Designing a nanobody against a Microvirga DUF6538 domain-containing protein

Target sequence: MVLKMASPWKDPKSGVFYLRVRVPTDLRAKVKGQTIGLPIGDKIVQAKAGETVKASLRTRDPREAKVRFSTALTALNDYWEAVRKGSQRLS

Starting nanobody: QVQLQESGGGLVQAGSSLRLACAATGSISSIYTMGWYRQAPGKQRGMVAIISSRGDAYYADSVKGRFTISRDNAKNTVYLQMNSLKPEDTATYYCHAYGYYVGGGNVRWASYWGQGTQVTVSS

Predicted starting complex, target first:
């Protein structure tokens, strides 16, 4: 069975693409309310973690949006793994 | 803070290969996502390839099959093997690292960039 991959979401009003993905169920309580910085283009875009993470990809070009989405999603998945393994150094 | 040092750029003929390296040093204490971006004159900086701390890699469509990103976590170094180079690959290549560290009892987010290394591909 092939799982459906997340993809950029286009805001129909502005035409701007967004990353919009669910926070994994096992992490939701741990990360709720945190602000997560995502590498989008050459900038860090801030997004608050709730049921989902939503961040502007800062582009109306679908090809650029796909590239920016892949970058930001990789960083976000890396963060999820760090939280699961307790590898954040919190004091 | 983190310092990124790129190396391996140069002037080569079309069809040639180059290998870029970027070493991360300094006080970042958390997991990195590292990657390469490039910027040609008159264009916006664009993603070339990224790699997670677990080795998962993603590539721009224009370089798939020709470029390979890898990393050595023991050396905090990311590499870009660039094969079958074309004149349109001519650009300044920038190393990027994304990560977090603990400061003042909070997780802090940071993005780091290298100074860039020039790759010029002549026809």
């Amino acid at each position: 069975m092939v799982l459906k991959m997340a993809s950029p979401w286009k805001d129909p009003k502005s035409g701007v693409f967004y990353l919009r993905v669910r926070v994994p169920t096992d992490l939701r309580a741990k990360v709720k309310g945190q602000t997560i910085g995502l590498p989008i283009g050459d900038k860090i875009v801030q997004a608050k973690a709730g049921e989902t993470v939503k961040a502007s990809l800062r582009t109306r070009d679908p090809r650029e949006a796909k590239v920016r989405f892949s970058t930001a999603l990789t960083a976000l998945n890396d963060y999820w793994e760090a939280v699961r393994k307790g590898s954040q150094r919190l004091s | 803070q983190v310092q990124l040092q790129e190396s391996g750029g140069g002037l080569v003929q079309a069809g040639s290969s180059l290998r870029l390296a970027c070493a991360a040093t300094g006080s970042i204490s958390s997991i990195y996502t590292m990657g390469w971006y490039r910027q040609a004159p008159g264009k916006q900086r664009g993603m070339v390839a990224i790699i997670s701390s677990r080795g998962d890699a993603y590539y721009a469509d224009s370089v798939k099959g020709r470029f390979t990103i890898s990393r050595d976590n023991a050396k905090n170094t990311v590499y870009l093997q660039m094969n079958s180079l074309k004149p349109e690959d001519t650009a300044t290549y920038y190393c990027h690292a994304y990560g977090y560290y603990v400061g003042g009892g909070n997780v802090r987010w940071a993005s780091y960039w290298g100074q860039g290394t020039q790759v010029t591909v002549s026809s």

The site spans a helical stretch of the target, roughly V67 to L90, and the strands and loop from Q34 to Q46. The starting binder leans mainly on its CDR3 loop, with Y98 against target P39 and I44, Y100 against A82, and W109 against I36 and Y79. Numbering is sequential along each chain, not an antibody scheme. All structures and binding effects here are computed estimates that only experiments could confirm. Each variant is compared with the parent sequence, the best design so far.

1. Problem: Would the CDR3 variant V102Y, W109Y be preferred over the parent sequence? Solution: Yes, it is predicted to bind better, and both edits stay. Y102 rests on target G86, whereas valine only grazed R89. Position 109 trades target I36 and Y79 for G37, P39 and I44. The binder also shifts, gaining hydrogen bonds from its T33 to target D78 and its Y100 to the G37 backbone, so neither edit earns sole credit.

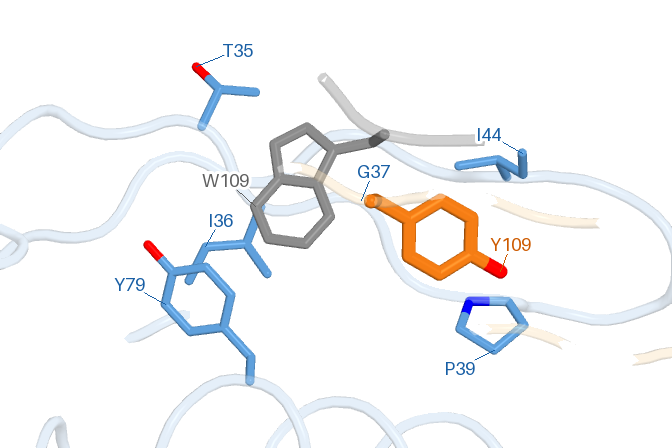
W109Y near target I36, G37, P39, I44 and Y79, with the old side chain gray, the new one orange and target residues blue. Throughout, dashed lines are the polar contacts of just the one model drawn; only those that persist from model to model count as bonds in the text.

2. Problem: Evaluate the effect of Y98F, Y100L and Y109R, all in CDR3, on affinity. Solution: Predicted affinity falls sharply. Y98 was hydrogen-bonded to target A75 and D78, Y100 to the G37 backbone, and Y109 lay against the strands. With all three tyrosines gone, no reliable binding arrangement emerges, and the blame cannot be divided.

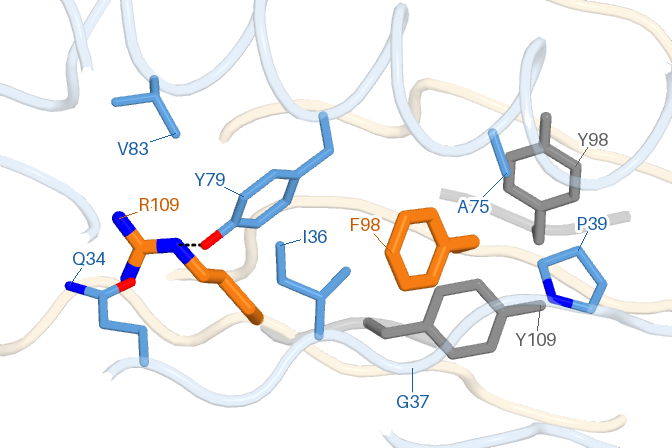
Y98F and Y109R near target G37, P39, A75 and Y79.

3. Problem: What's the effect of Y100F alone on binding? Solution: Negative, by prediction. Phenylalanine keeps the ring that lay against target A75, D78 and Y79 but lacks the hydroxyl, and the binder's placement becomes uncertain. The hydrogen bond to G37 probably matters in this parent sequence.

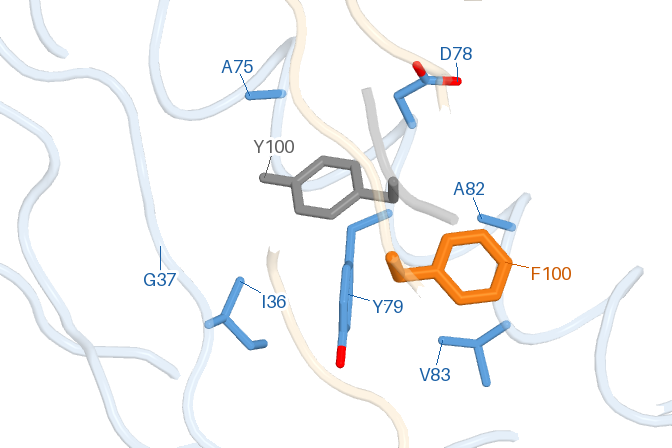
Y100F near target G37, A75, D78 and Y79.

4. Problem: Indicate whether Y58R, in CDR2, raises, lowers or preserves binding. Solution: It lowers predicted binding greatly. Y58 rested against target S70, and with arginine the model finds no convincing fit. A flexible, charged side chain may replace a flat ring poorly, though one lost contact hardly explains so large a drop.

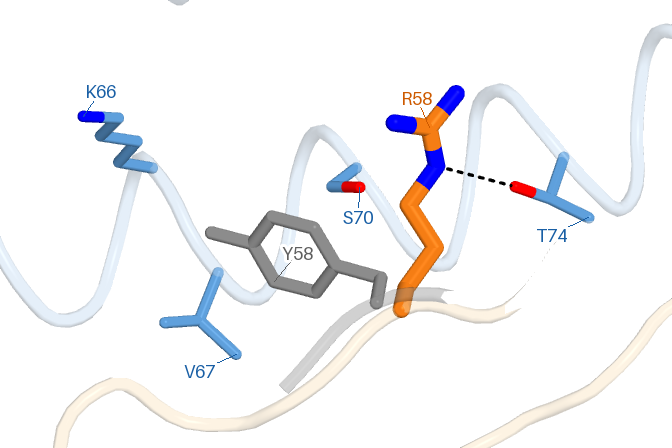
Y58R near target K66, V67, S70 and T74.

5. Problem: Would the CDR3 variant Y98W, Y100D be preferred? Solution: No, the parent sequence is predicted to bind far better. Both tyrosines packed and hydrogen-bonded at the target helix or strand, and the variant has no dependable pose. Tryptophan may be too bulky, and aspartate may be repelled by target D78.

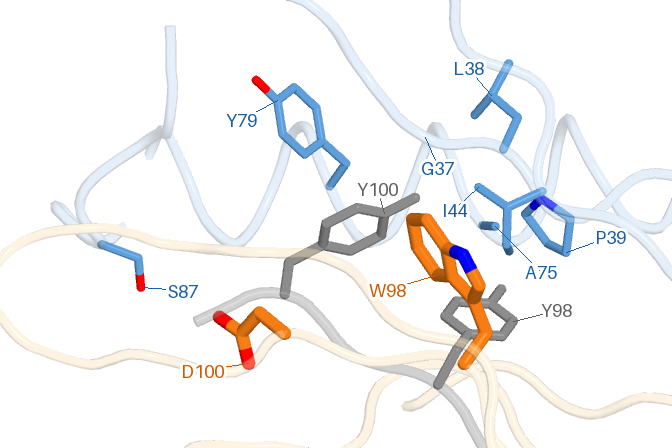
Y98W and Y100D near target G37, P39, A75 and Y79.

6. Problem: Evaluate the effect of S52F, in CDR2, on affinity. Solution: Predicted affinity increases, and F52 is kept. Serine scarcely reached target T74, whereas the ring covers T71, T74 and A75, whose methyl groups plausibly suit a hydrophobic partner. The binder repositions, bringing its framework Y37 onto target G41 and D42 and giving up its T33 bond to D78.

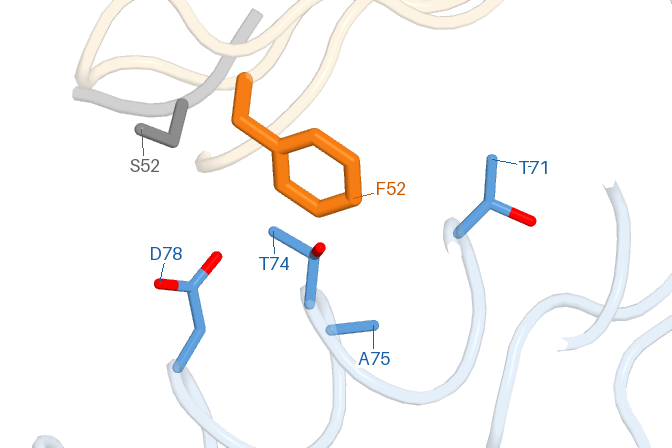
S52F near target T71, T74, A75 and D78.

7. Problem: What's the effect of Y98F with Y100L on this parent sequence? Solution: Positive in the prediction, so both carry forward. Each position loses a hydrogen bond to the target G37 backbone, but F98 lies on G37, P39 and I44, while L100 moves onto the largely hydrophobic Y79, A82 and V83. In the shifted pose, binder Y32 meets Y79 and A82, and binder T33 regains D78. Variant 2 contained the same pair but lacked F52 and included Y109R, so context appears to matter.

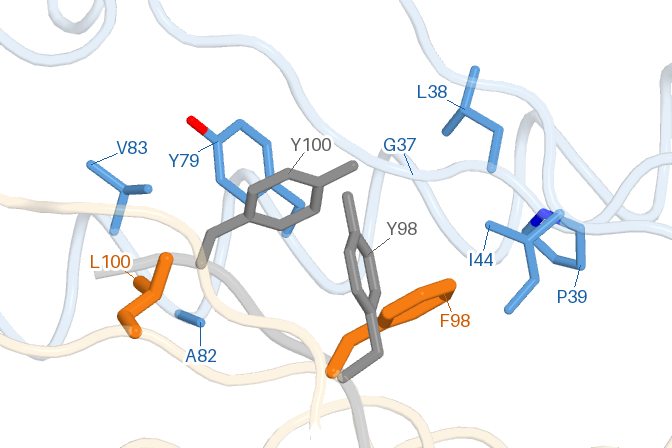
Y98F and Y100L near target P39, I44, Y79, A82 and V83, with the old binder laid onto the new pose.

8. Problem: Indicate whether V107K, in CDR3, raises, lowers or preserves binding. Solution: It lowers modelled binding steeply, leaving no trustworthy pose. V107 hydrogen-bonded to target Q34 through its backbone, which lysine also has, so the side chain is the likelier cause. Its length or charge may fit badly near target K30.

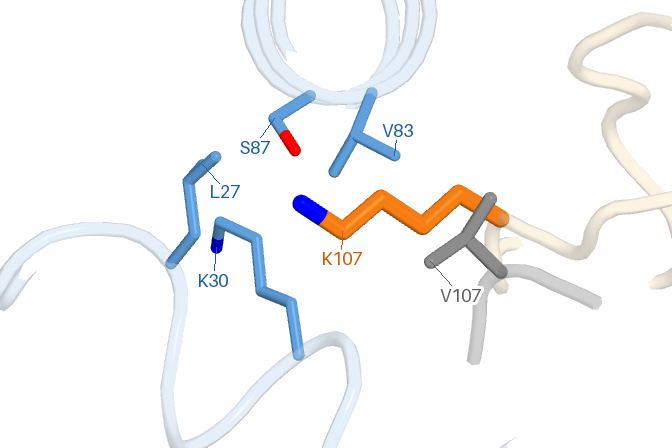
V107K near target L27, K30 and V83, with the variant laid onto the earlier design's pose.

9. Problem: Would the CDR3 variant Y102R be preferred? Solution: No, the parent sequence is expected to bind much better. Tyrosine lay against target G86 and L90. Arginine instead brings a positive charge close to target R89, suggesting repulsion on top of lost packing.

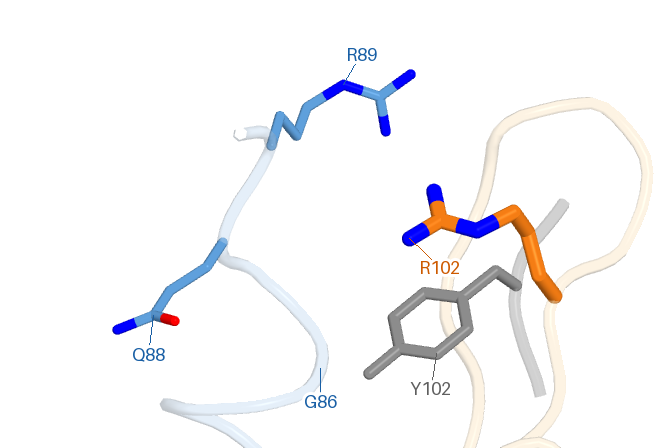
Y102R near target G86, Q88 and R89, with the old binder laid onto the new pose.

10. Problem: Evaluate the effect of I28E and S30I in CDR1, together with Y102E in CDR3. Solution: Computed affinity increases, and all three are retained. Positions 28 and 30 had no consistent contact. Now the E28 backbone hydrogen-bonds to target R89, and I30 nestles against A82, K85 and R89. E102 keeps L90, while binder V107 gains V83 and G86. Acidic residues may suit this basic region, but no edit is isolated.

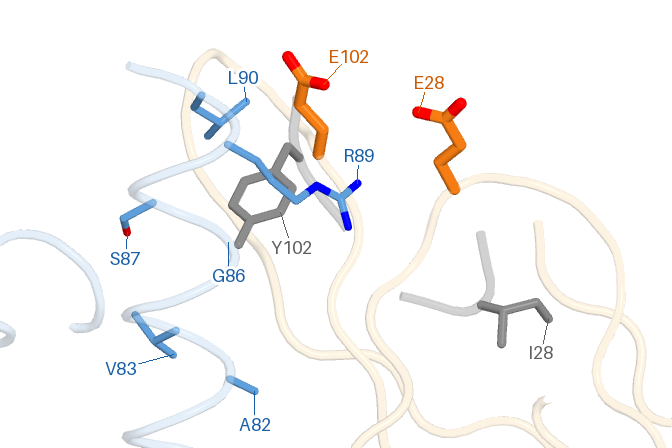
Y102E and I28E near target G86, R89 and L90.

11. Problem: What's the effect of Y32D in CDR1 with F98I in CDR3? Solution: Strongly negative, as modelled, with no credible pose. Y32 covered target D78, Y79 and A82, and F98 covered G37, P39 and I44. Both rings disappear, and aspartate may also be unwelcome beside the acidic D78.

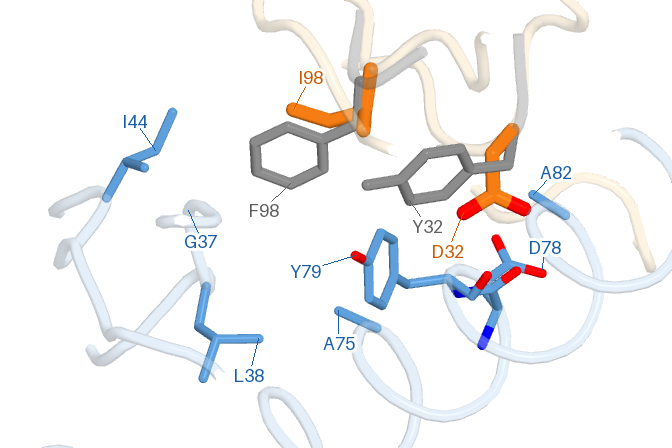
Y32D and F98I near target G37, I44, D78 and Y79, with the variant laid onto the earlier design's pose.

12. Problem: Indicate whether E28V and Y32V in CDR1, with F52I in CDR2, raise, lower or preserve binding. Solution: They lower predicted binding substantially. V28 loses target R89, V32 trades Y79 and A82 for A75, and I52 keeps only T74 from a patch that included A75 and D78. The binder shifts and its T33 releases D78. A new salt bridge from binder E102 to target R89 apparently cannot offset these losses.

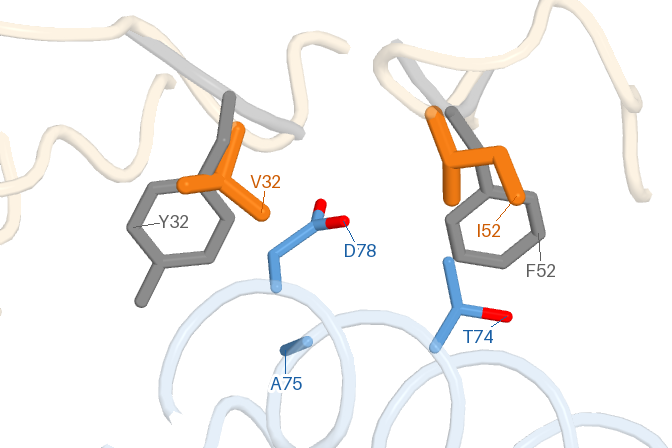
Y32V and F52I near target T74, A75 and D78, with the old binder laid onto the new pose.

13. Problem: Would the variant with Y32W in CDR1 and S53G in CDR2 be preferred? Solution: No, the parent sequence is predicted to bind far better. W32 keeps target D78 and A82 but loses Y79. Glycine retains the backbone hydrogen bond to D78 but lacks the serine hydroxyl that made a second one. Either loss could be responsible.

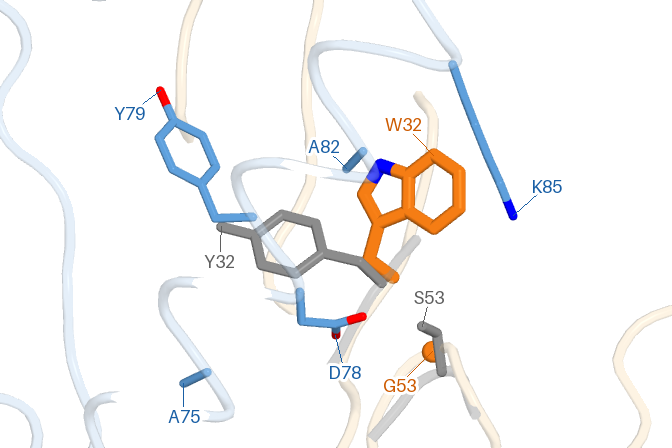
Y32W and S53G near target D78, Y79 and A82.

14. Problem: Evaluate the effect of R108S and Y109L, in CDR3, on affinity. Solution: Expected affinity drops considerably. Position 108 only brushes target Q34 either way. Y109 hydrogen-bonded to Q34 and the G37 backbone, whereas leucine simply packs against I36 and Y79. Binder F98 also loses P39, which suggests that the tyrosine helps position the loop.

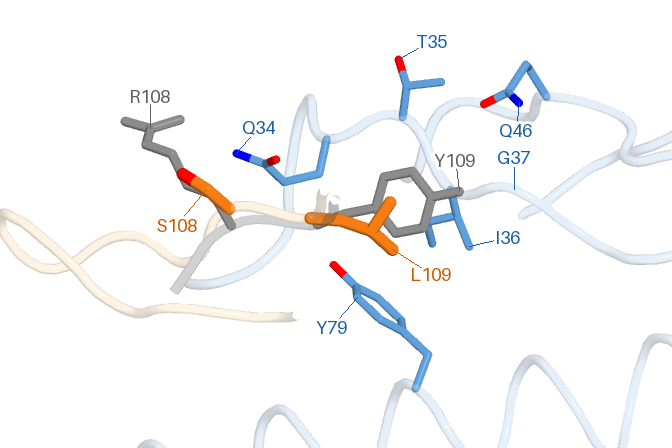
Y109L and R108S near target Q34, I36, G37 and Y79.

15. Problem: What's the effect of T33K, in CDR1, on binding? Solution: Strongly negative in the model. Threonine hydrogen-bonded to target D78. Lysine might seem a natural partner for that acid, yet the binder no longer settles reliably. The space probably suits a short side chain.

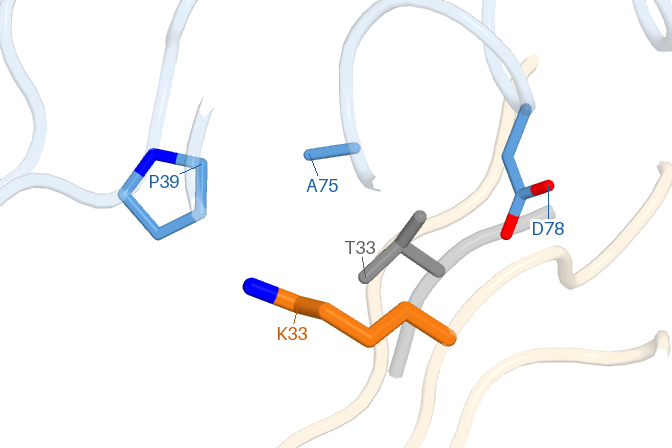
T33K near target P39, A75 and D78.

16. Problem: Indicate whether S29A in CDR1 with Y109R in CDR3 raises, lowers or preserves binding. Solution: The pair lowers computed binding markedly. A29 gives up only a glancing contact with target R89. R109 keeps I36 but swaps tyrosine's hydrogen bonds for ones to the T35 backbone and Q46, and binder F98 again loses P39. Which hydrogen bonds form seems to matter.

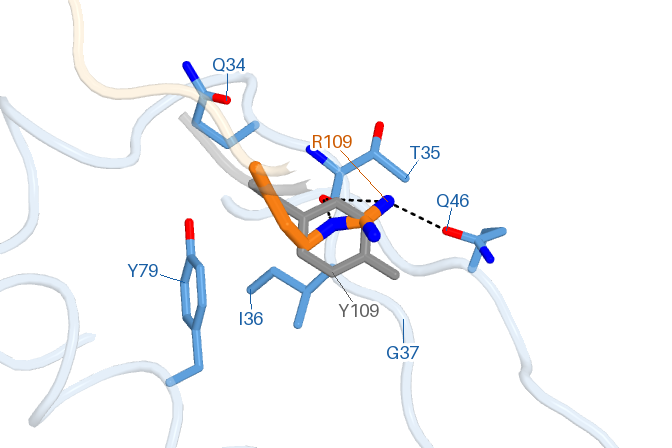
Y109R near target Q34, T35, G37 and Q46.

17. Problem: Would the CDR3 variant F98L, Y109I be preferred? Solution: No, the parent sequence is predicted to bind much better. L98 only skims target G37 and loses P39 and I44. I109 contacts I36 and Y79 without tyrosine's hydrogen bonds. Hydrophobicity alone appears insufficient along these strands.

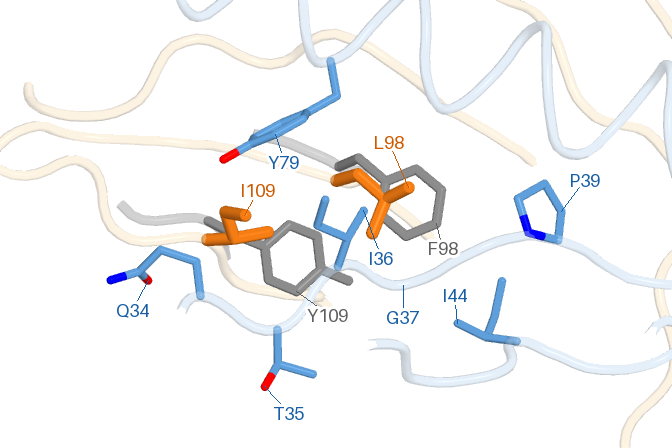
Y109I and F98L near target I36, G37, P39 and I44.

Variant 10 is the best overall, with a confidently modelled interface and far better predicted binding than the start. It carries I28E, S30I, S52F, Y98F, Y100L, V102E and W109Y.

Final sequence: QVQLQESGGGLVQAGSSLRLACAATGSESIIYTMGWYRQAPGKQRGMVAIIFSRGDAYYADSVKGRFTISRDNAKNTVYLQMNSLKPEDTATYYCHAFGLYEGGGNVRYASYWGQGTQVTVSS

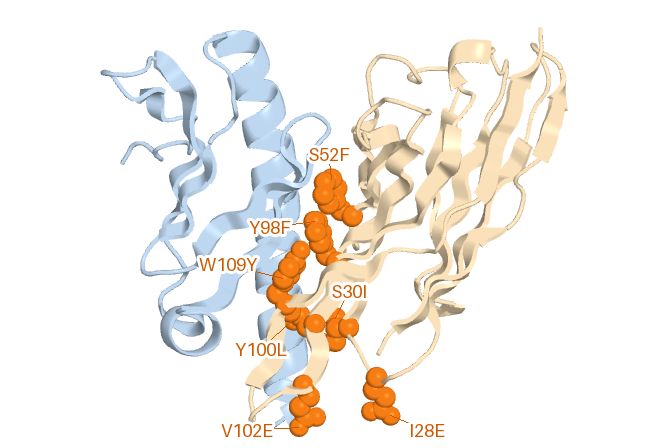
The final complex, with the target pale blue, the binder pale orange and side chains that differ from the start as orange spheres.

The predictions favor a binder that grips both the helix and the strands. On the helix, they favor aromatic rings at binder positions 32 and 52, hydrophobic I30 and L100 around target A82, and the small hydroxyl-bearing T33 and S53 to hydrogen-bond with target D78. Binder Y58 covers target V67 and T71, while E28 and E102 sit toward R89 and L90. On the strands, they favor binder F98 over target G37, P39 and I44, with Y109 packing and hydrogen-bonding along Q34 to G37, and a compact V107 nearby.

They disfavor positive charge at binder positions 33, 58, 102, 107 and 109, and variants that swap the rings at 32, 52, 98 or 109 for aliphatic side chains. Many of these preferences come from combined edits, and they may change when the pose shifts.